The target was a protein from Salisediminibacterium annotated as DNA mismatch repair protein MutT. The site on its surface ran from the end of a helix through a loop into a strand, and took in a neighbouring strand and the long loop after it.

The target sequence, possibly one domain of the protein, was: MSVLQAKIVVKAYAVYQGKGLVVHRTGKYAKWECPGGKVDVGEDLEAALVREVFEETGLSIVPGRLLYATLVSVENDLPYLVLTYSGTAASAQVELSDEHDAFEWVDERTFIQIMPKDIRKAFLEHGVFEQIKERA

The starting design, an 84-residue minibinder, was: MSKSKKKLSAEEKARLKKEAEEEAQKHDEYMNEYKALKKKIKELKKKGSASKEELKALKKEAKEKKKLTFEASQKAAQLIRLYQ

Modelled complex:
Amino acid sequence: MSVLQAKIVVKAYAVYQGKGLVVHRTGKYAKWECPGGKVDVGEDLEAALVREVFEETGLSIVPGRLLYATLVSVENDLPYLVLTYSGTAASAQVELSDEHDAFEWVDERTFIQIMPKDIRKAFLEHGVFEQIKERA
Amino acid sequence: MSKSKKKLSAEEKARLKKEAEEEAQKHDEYMNEYKALKKKIKELKKKGSASKEELKALKKEAKEKKKLTFEASQKAAQLIRLYQ
């Protein structure tokens, strides 16, 4: 097959009062990440984002702009096309699902310090924090 | 045809901000109630002492609080987007 096939993953950099939400995945693949998840067949991308973020954190965000897309290799599976959106949250109060065991509302400096290298590099290369500061 | 760009007055922004804060407070209150119901259901299941009817009623209440949490959060976030 000459054409790439991938699963679609949507992630949110959800902002409340100038800080972004990060969540800590449990288990063997423990890491800090942005909340989000896979898009179901027939599901709108932003609808999937709102659904996944609410399921994982109890927050209903309003999706903003698409900040960047990246392709991530996955062992023994199709690669993931990861679409990272900005999002607006109205509260800092979170109720995590079983997939995560911690959360933090972080500034840019802390985000860079705690996130995995691939996410940190992507945020810097795509100017995510600059995009977030842009206003109408 | 050019799009007109309408700026909100300071009074309009203040009103929207107050409304968003009210909805965010509702979210926080519903979330706390939802958490309390989840904890109660977990404790009753662990004891094995709750009737089938009691657990069903608590689960229904928790589902309603989760729905209210979502609706308040969504409304608050949409209002914030209007005045930011």

All the structures and outcomes were computed, and none was confirmed by experiment.

At the outset, the binder laid two helices across the site. The first, bearing His27, Asp28, Met31 and Lys38, followed the target loop from Ala90 to Glu95. The second, bearing Phe70, Ser73, Gln74 and Arg81, ran from target Phe54 past Ser60 to Val62 and Thr88. Each round was built on, and compared with, the best design so far, which I'll call the reference.

The first round made the substitution T69V in the binder's second helix, and predicted binding was improved. The threonine had only grazed target Phe54 and Gly58, whereas the valine packed against Phe54. Valine has nearly the shape of threonine, with a methyl in place of the hydroxyl, so it probably offered the aromatic ring a better nonpolar partner. This design became the reference.

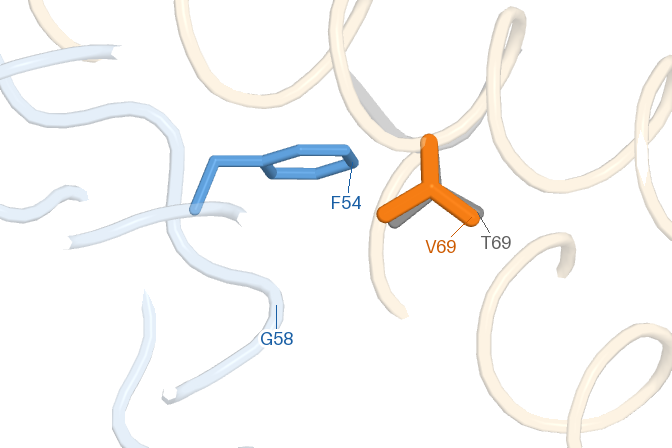
T69V is shown with the old side chain in gray, the new one in orange, and target Phe54 and Gly58 in blue. Only one of the repeated predictions is pictured each time, with dashes for its possible hydrogen bonds; the description keeps to bonds found in a majority of the models.

Next came Q74A, on the same helix, which was expected to reduce affinity. In the reference, Gln74 lay lightly against target Val50, Ser60, Ile61 and Val62, and alanine kept only a faint touch on Ser60. Binder Ala77 also lost its packing on target Thr88, although His27 gained a hydrogen bond to the backbone of target Gly58. The glutamine's reach seemed to matter even when its contacts were light, and it stayed.

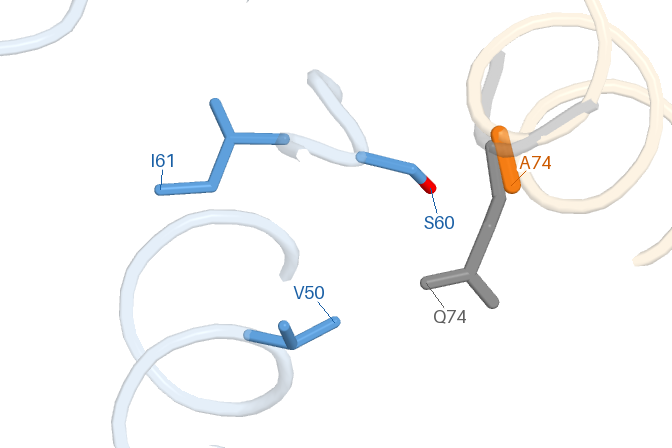
Q74A is shown beside target Val50, Ser60 and Ile61.

Round three combined Y34L/K66M/A72P, and the set was predicted to be advantageous. On the first helix, Leu34 settled against target Glu95, which the tyrosine had scarcely met. On the second, Met66 kept the lysine's contact with target Phe54 and extended it to Glu55 and Gly58, while position 72 had no lasting target contact as either alanine or proline. Elsewhere, binder Lys38 gained packing on target Glu95, and hydrogen bonds appeared from binder Lys35 to target Gln93 and from binder Gln74 to the backbone of target Ile61. Closer nonpolar packing was a plausible cause, but no single substitution could be credited. All three were carried forward.

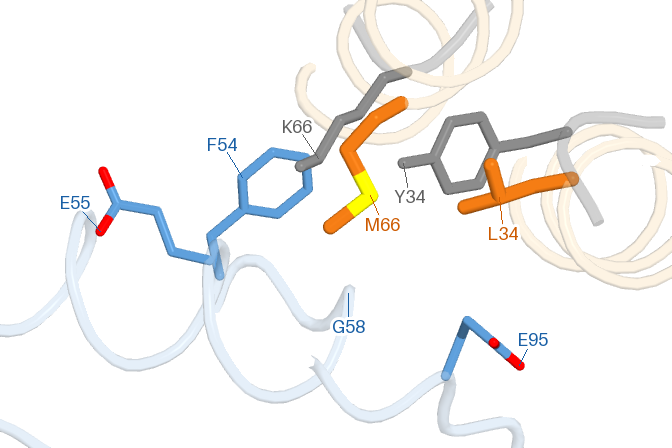
K66M and Y34L appear with target Phe54, Glu55, Gly58 and Glu95.

With K59E, in the second helix, predicted binding was unchanged. Neither lysine nor glutamate held a contact with the target, which probably explained why reversing the charge mattered so little. The reference kept Lys59.

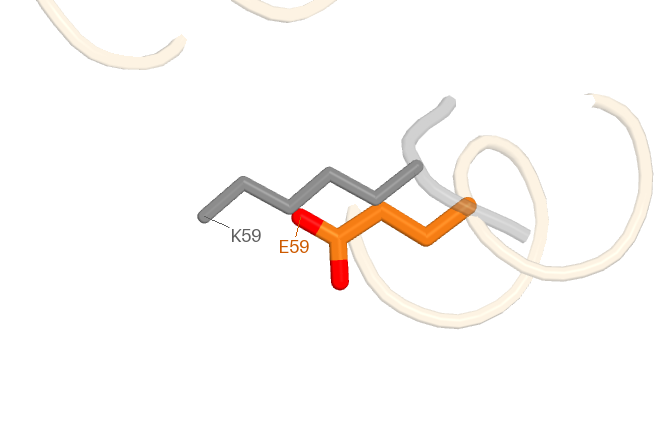
K59E is shown with no target residue near enough to be drawn.

R81L, toward the end of that helix, was predicted to be tolerated. Arg81 rested on target Val62 and Thr88, with its positive charge close to that of target Arg135. Leucine preserved the packing and removed the like-charge pairing, yet brought no clear gain. The hydrocarbon part of either side chain may have been enough here, and the reference stood.

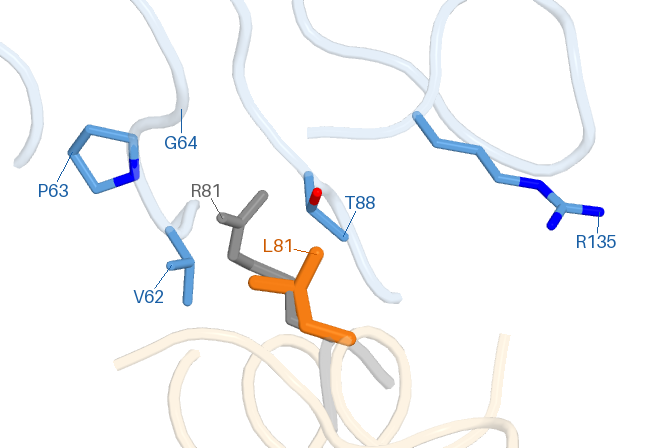
R81L is seen among target Val62, Pro63, Gly64, Thr88 and Arg135.

Round six tried D28E in the first helix, and it was predicted to be severely damaging. Asp28 had formed a hydrogen bond with target Ser91 while leaning on Gln93. Glutamate kept the Gln93 contact but lost the bond, and binder Leu34 came away from target Glu95. Since the charge was the same, the likely trouble was length: one extra methylene can carry a carboxylate past its partner. Asp28 was retained.

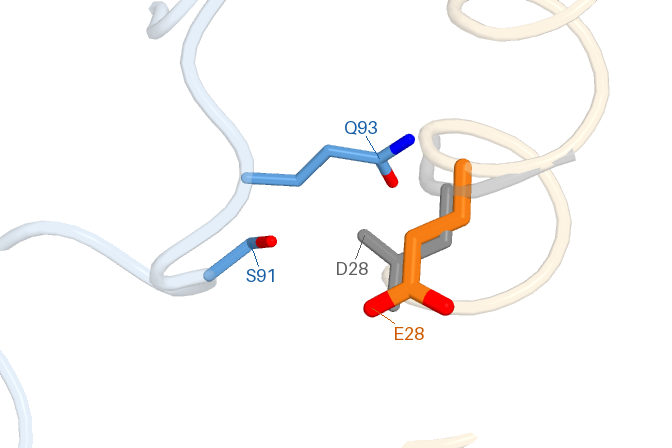
D28E is shown next to target Ser91 and Gln93.

The combination N32Y/S73N/R81F was expected to reduce affinity greatly. Tyr32 gave up the asparagine's slight contact with target Gln93, and Phe81 held on to target Val62 but not Thr88. Ser73 had bonded to the backbone of target Ser60, whereas Asn73 bonded to that of Gly58 and lay against Leu59 and Ser60.

The changes spread further. Binder Gln74 exchanged its hydrogen bond to target Ser60 for simple packing, the backbone of binder Phe70 gained a bond to that serine, and binder Leu34 and Ala77 lost their respective contacts with target Glu95 and Thr88. Rearranged bonding around Ser60 may have contributed, but the three substitutions could not be separated, and none was kept.

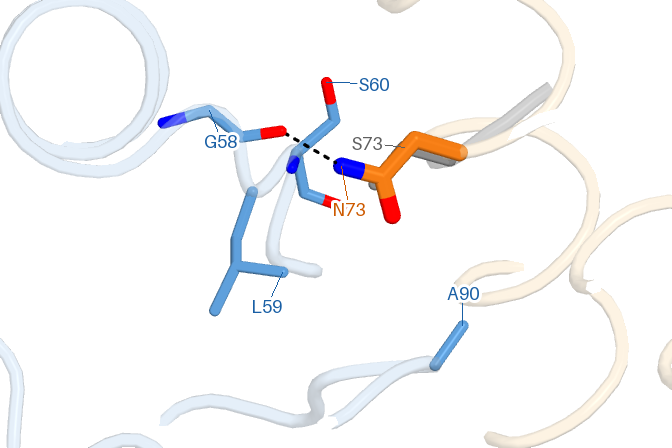
S73N appears with target Gly58, Leu59, Ser60 and Ala90.

In round eight, M66W left predicted binding essentially unchanged. Tryptophan covered target Phe54, Glu55 and Gly58, as methionine had, and also reached Glu95, while binder Leu34 lost its hold on that glutamate. The large ring may simply have traded one contact for another. Met66 remained in the reference.

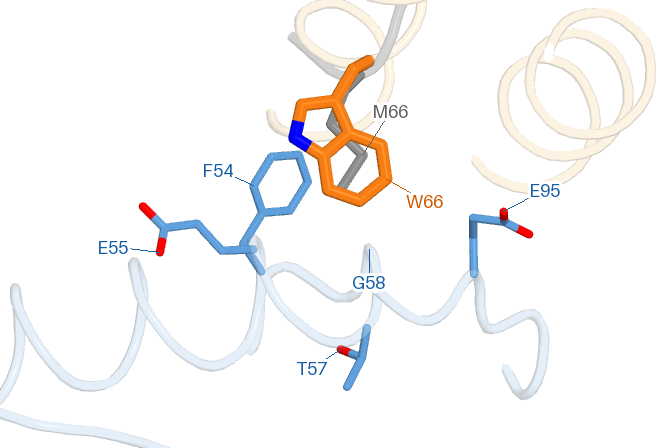
M66W is shown against target Phe54, Glu55, Thr57, Gly58 and Glu95.

Then came K38L, in the first helix, and predicted binding was sharply reduced. Lys38 had lain against target Glu95, a positive side chain beside a negative one. The variant could not be placed on the target with confidence, so it had no contacts to interpret. Losing the charge pairing was a reasonable guess at the cause, and the lysine stayed.

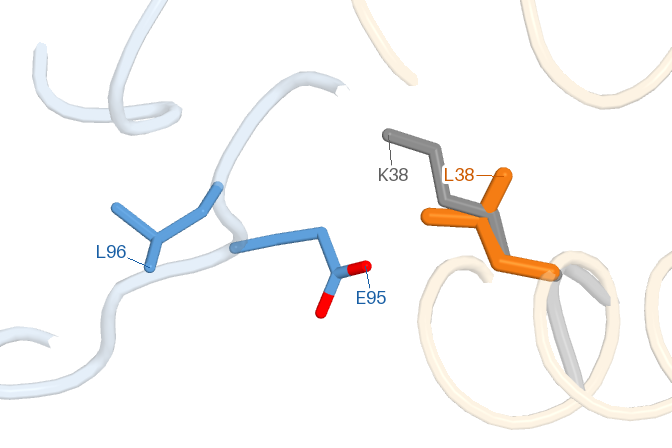
K38L is laid onto the earlier design's pose, beside target Glu95 and Leu96.

Round ten, Q74G, was predicted to be highly damaging. By now Gln74 formed hydrogen bonds with target Ser60 and the backbone of Ile61, and with glycine no reliable arrangement of the complex emerged. Glycine, like alanine, lacks the amide for those bonds, and it also tends to loosen a helix, which might have added to the penalty. The reference kept its glutamine.

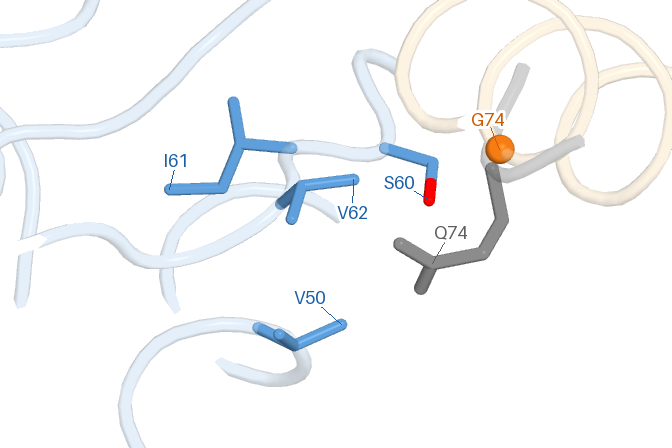
Q74G is shown with target Val50, Ser60, Ile61 and Val62.

M66F, in round eleven, was expected to enhance affinity. Phenylalanine lay on target Phe54, Glu55 and Gly58, just as methionine had, so the contacts alone did not explain the gain. Perhaps a rigid ring of moderate size fitted beside Phe54 better than a flexible chain, without displacing binder Leu34 as the bulkier tryptophan seemed to do. The Phe66 design became the reference.

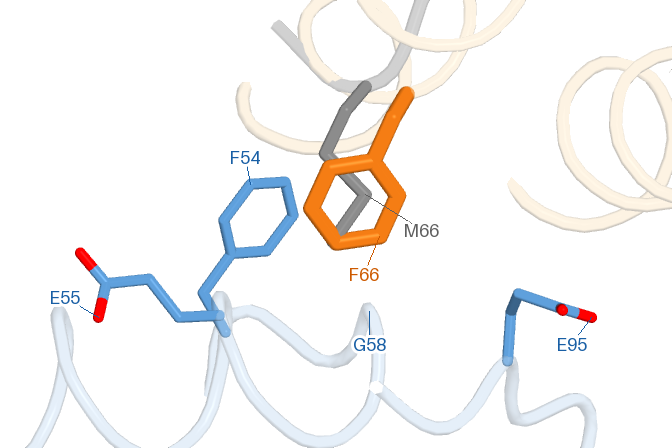
M66F is seen beside target Phe54, Glu55, Gly58 and Glu95.

K63E, about a turn earlier in the second helix, was predicted to be tolerated. As at position 59, neither the old nor the new side chain engaged the target consistently, so the charge appeared to matter little. The substitution was not adopted.

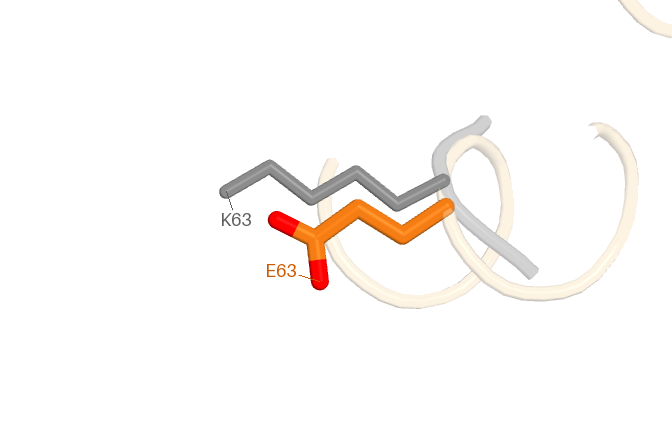
K63E appears with no target residue close enough to be drawn.

Predicted binding was unchanged by A76G, also in the second helix. Alanine and glycine both just brushed target Ala90. In the variant, binder Ala77 picked up packing on target Ala89, and binder Arg81 bonded to the backbone of target Pro63, without any net benefit. The methyl group seemed dispensable, but the reference kept it.

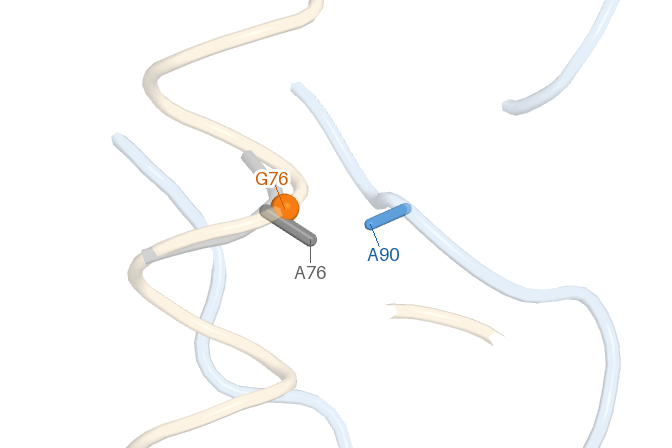
A76G is shown near target Ala90.

Round fourteen introduced H27K in the first helix, which was expected to reduce affinity substantially. His27 had nestled against target Leu59 and Ser91 and formed a hydrogen bond with the backbone of Gln93. The lysine variant gave no trustworthy placement. A compact ring can pack and bond at once, and a long, flexible, charged chain probably could not do both here. His27 stayed.

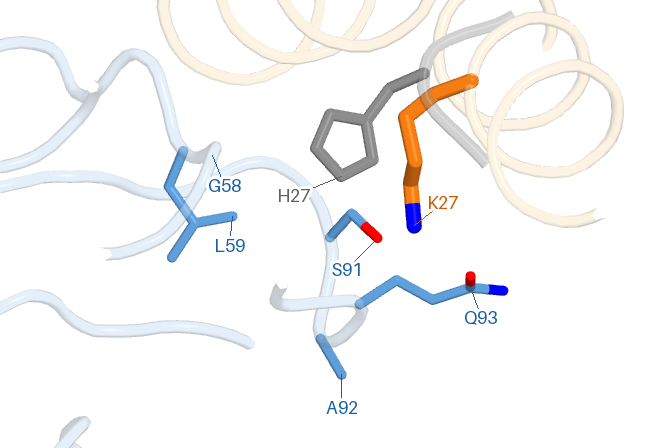
H27K is laid onto the earlier design's pose, with target Gly58, Leu59, Ser91, Ala92 and Gln93.

With K35N, further along that helix, predicted binding was reduced. Lys35 had skimmed target Gln93, Val94 and Glu95, and asparagine skimmed only Gln93 and Glu95, while binder Gln74 gained a bond to the backbone of target Ser60. These small shifts explained little, though removing a positive charge near Glu95 may have played a part. The lysine was retained.

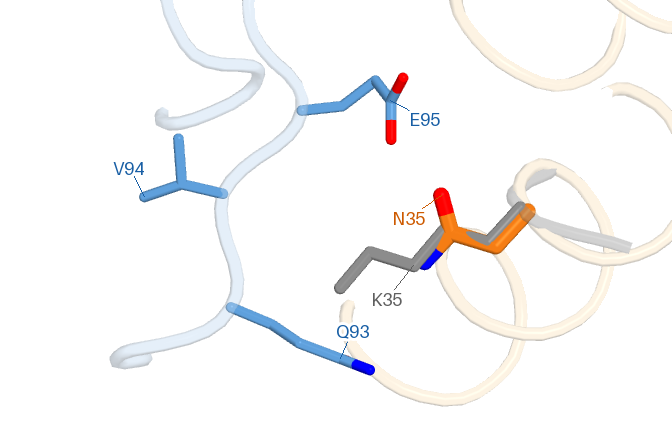
K35N is shown alongside target Gln93, Val94 and Glu95.

A76L, in round sixteen, was predicted to be strongly damaging. Alanine had made only glancing contact with target Ala90, and with leucine the binder's position on the target became uncertain. Since glycine had been tolerated, the simplest inference was that this spot had room only for a small residue. The reference was left as it was.

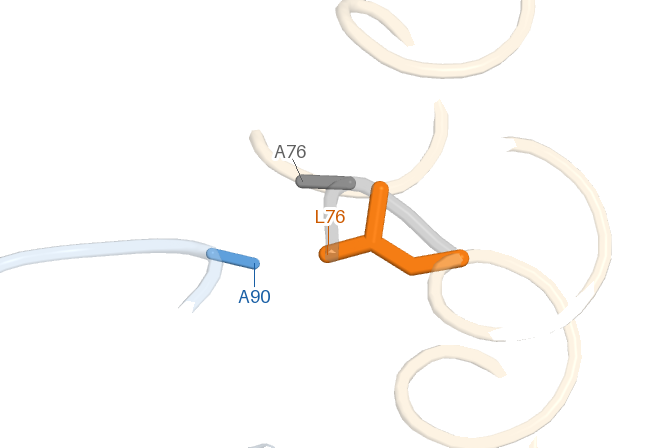
A76L is laid onto the earlier design's pose, next to target Ala90.

Q84N, in the loop at the binder's C-terminus, left predicted binding about the same. Glutamine had lightly touched target Arg135 and Ala136, and Asn84 formed a hydrogen bond to Arg135 through its own backbone. Chain ends are often mobile, so a bond between them may have been worth little. Gln84 stayed.

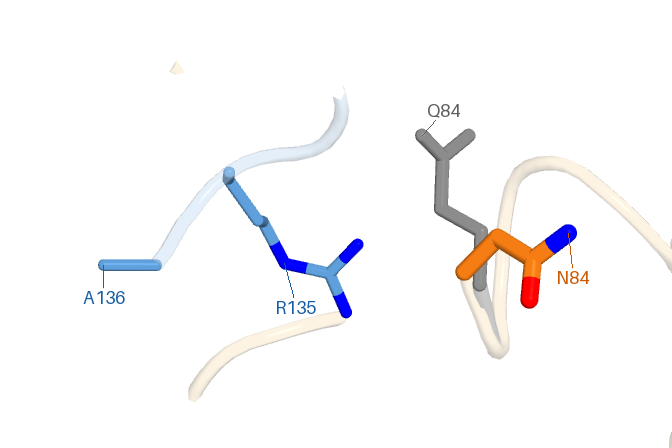
Q84N appears with target Arg135 and Ala136.

The best design overall was therefore the one from round eleven, carrying Y34L/K66F/T69V/A72P. Its predicted binding was greatly improved over the start, and its interface was modelled with confidence.

Its sequence was: MSKSKKKLSAEEKARLKKEAEEEAQKHDEYMNELKALKKKIKELKKKGSASKEELKALKKEAKEKFKLVFEPSQKAAQLIRLYQ

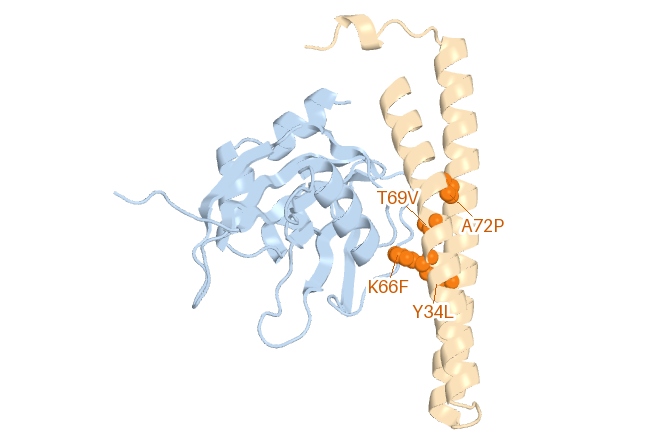
The whole final complex is shown with the target in pale blue, the binder in pale orange, and the side chains that differ from the start as orange spheres.

So what did this target want from a binder? Around target Phe54, the predictions favored nonpolar side chains: valine at binder position 69 and phenylalanine at 66, next to the existing Phe70. Along the target's loops they favored well-fitted polar groups, with binder His27 and Asp28 facing Ser91 and Gln93, and binder Gln74 facing Ser60 and Ile61. Near target Glu95 they favored lysines at 35 and 38. Binder Leu34 and Ser73 also sat in the interface, but those positions were changed only alongside others, and the packing residues Ala24, Met31, Phe70, Ala77, Gln78 and Ile80 were never varied.

The predictions argued against lengthening Asp28, trimming Gln74, replacing His27 with lysine, giving up either lysine near target Glu95, or adding bulk at 76. They were indifferent to charge reversal at 59 and 63, leucine at 81 and asparagine at 84. On the whole, they favored building up nonpolar packing around target Phe54 while keeping the polar contacts on either side intact.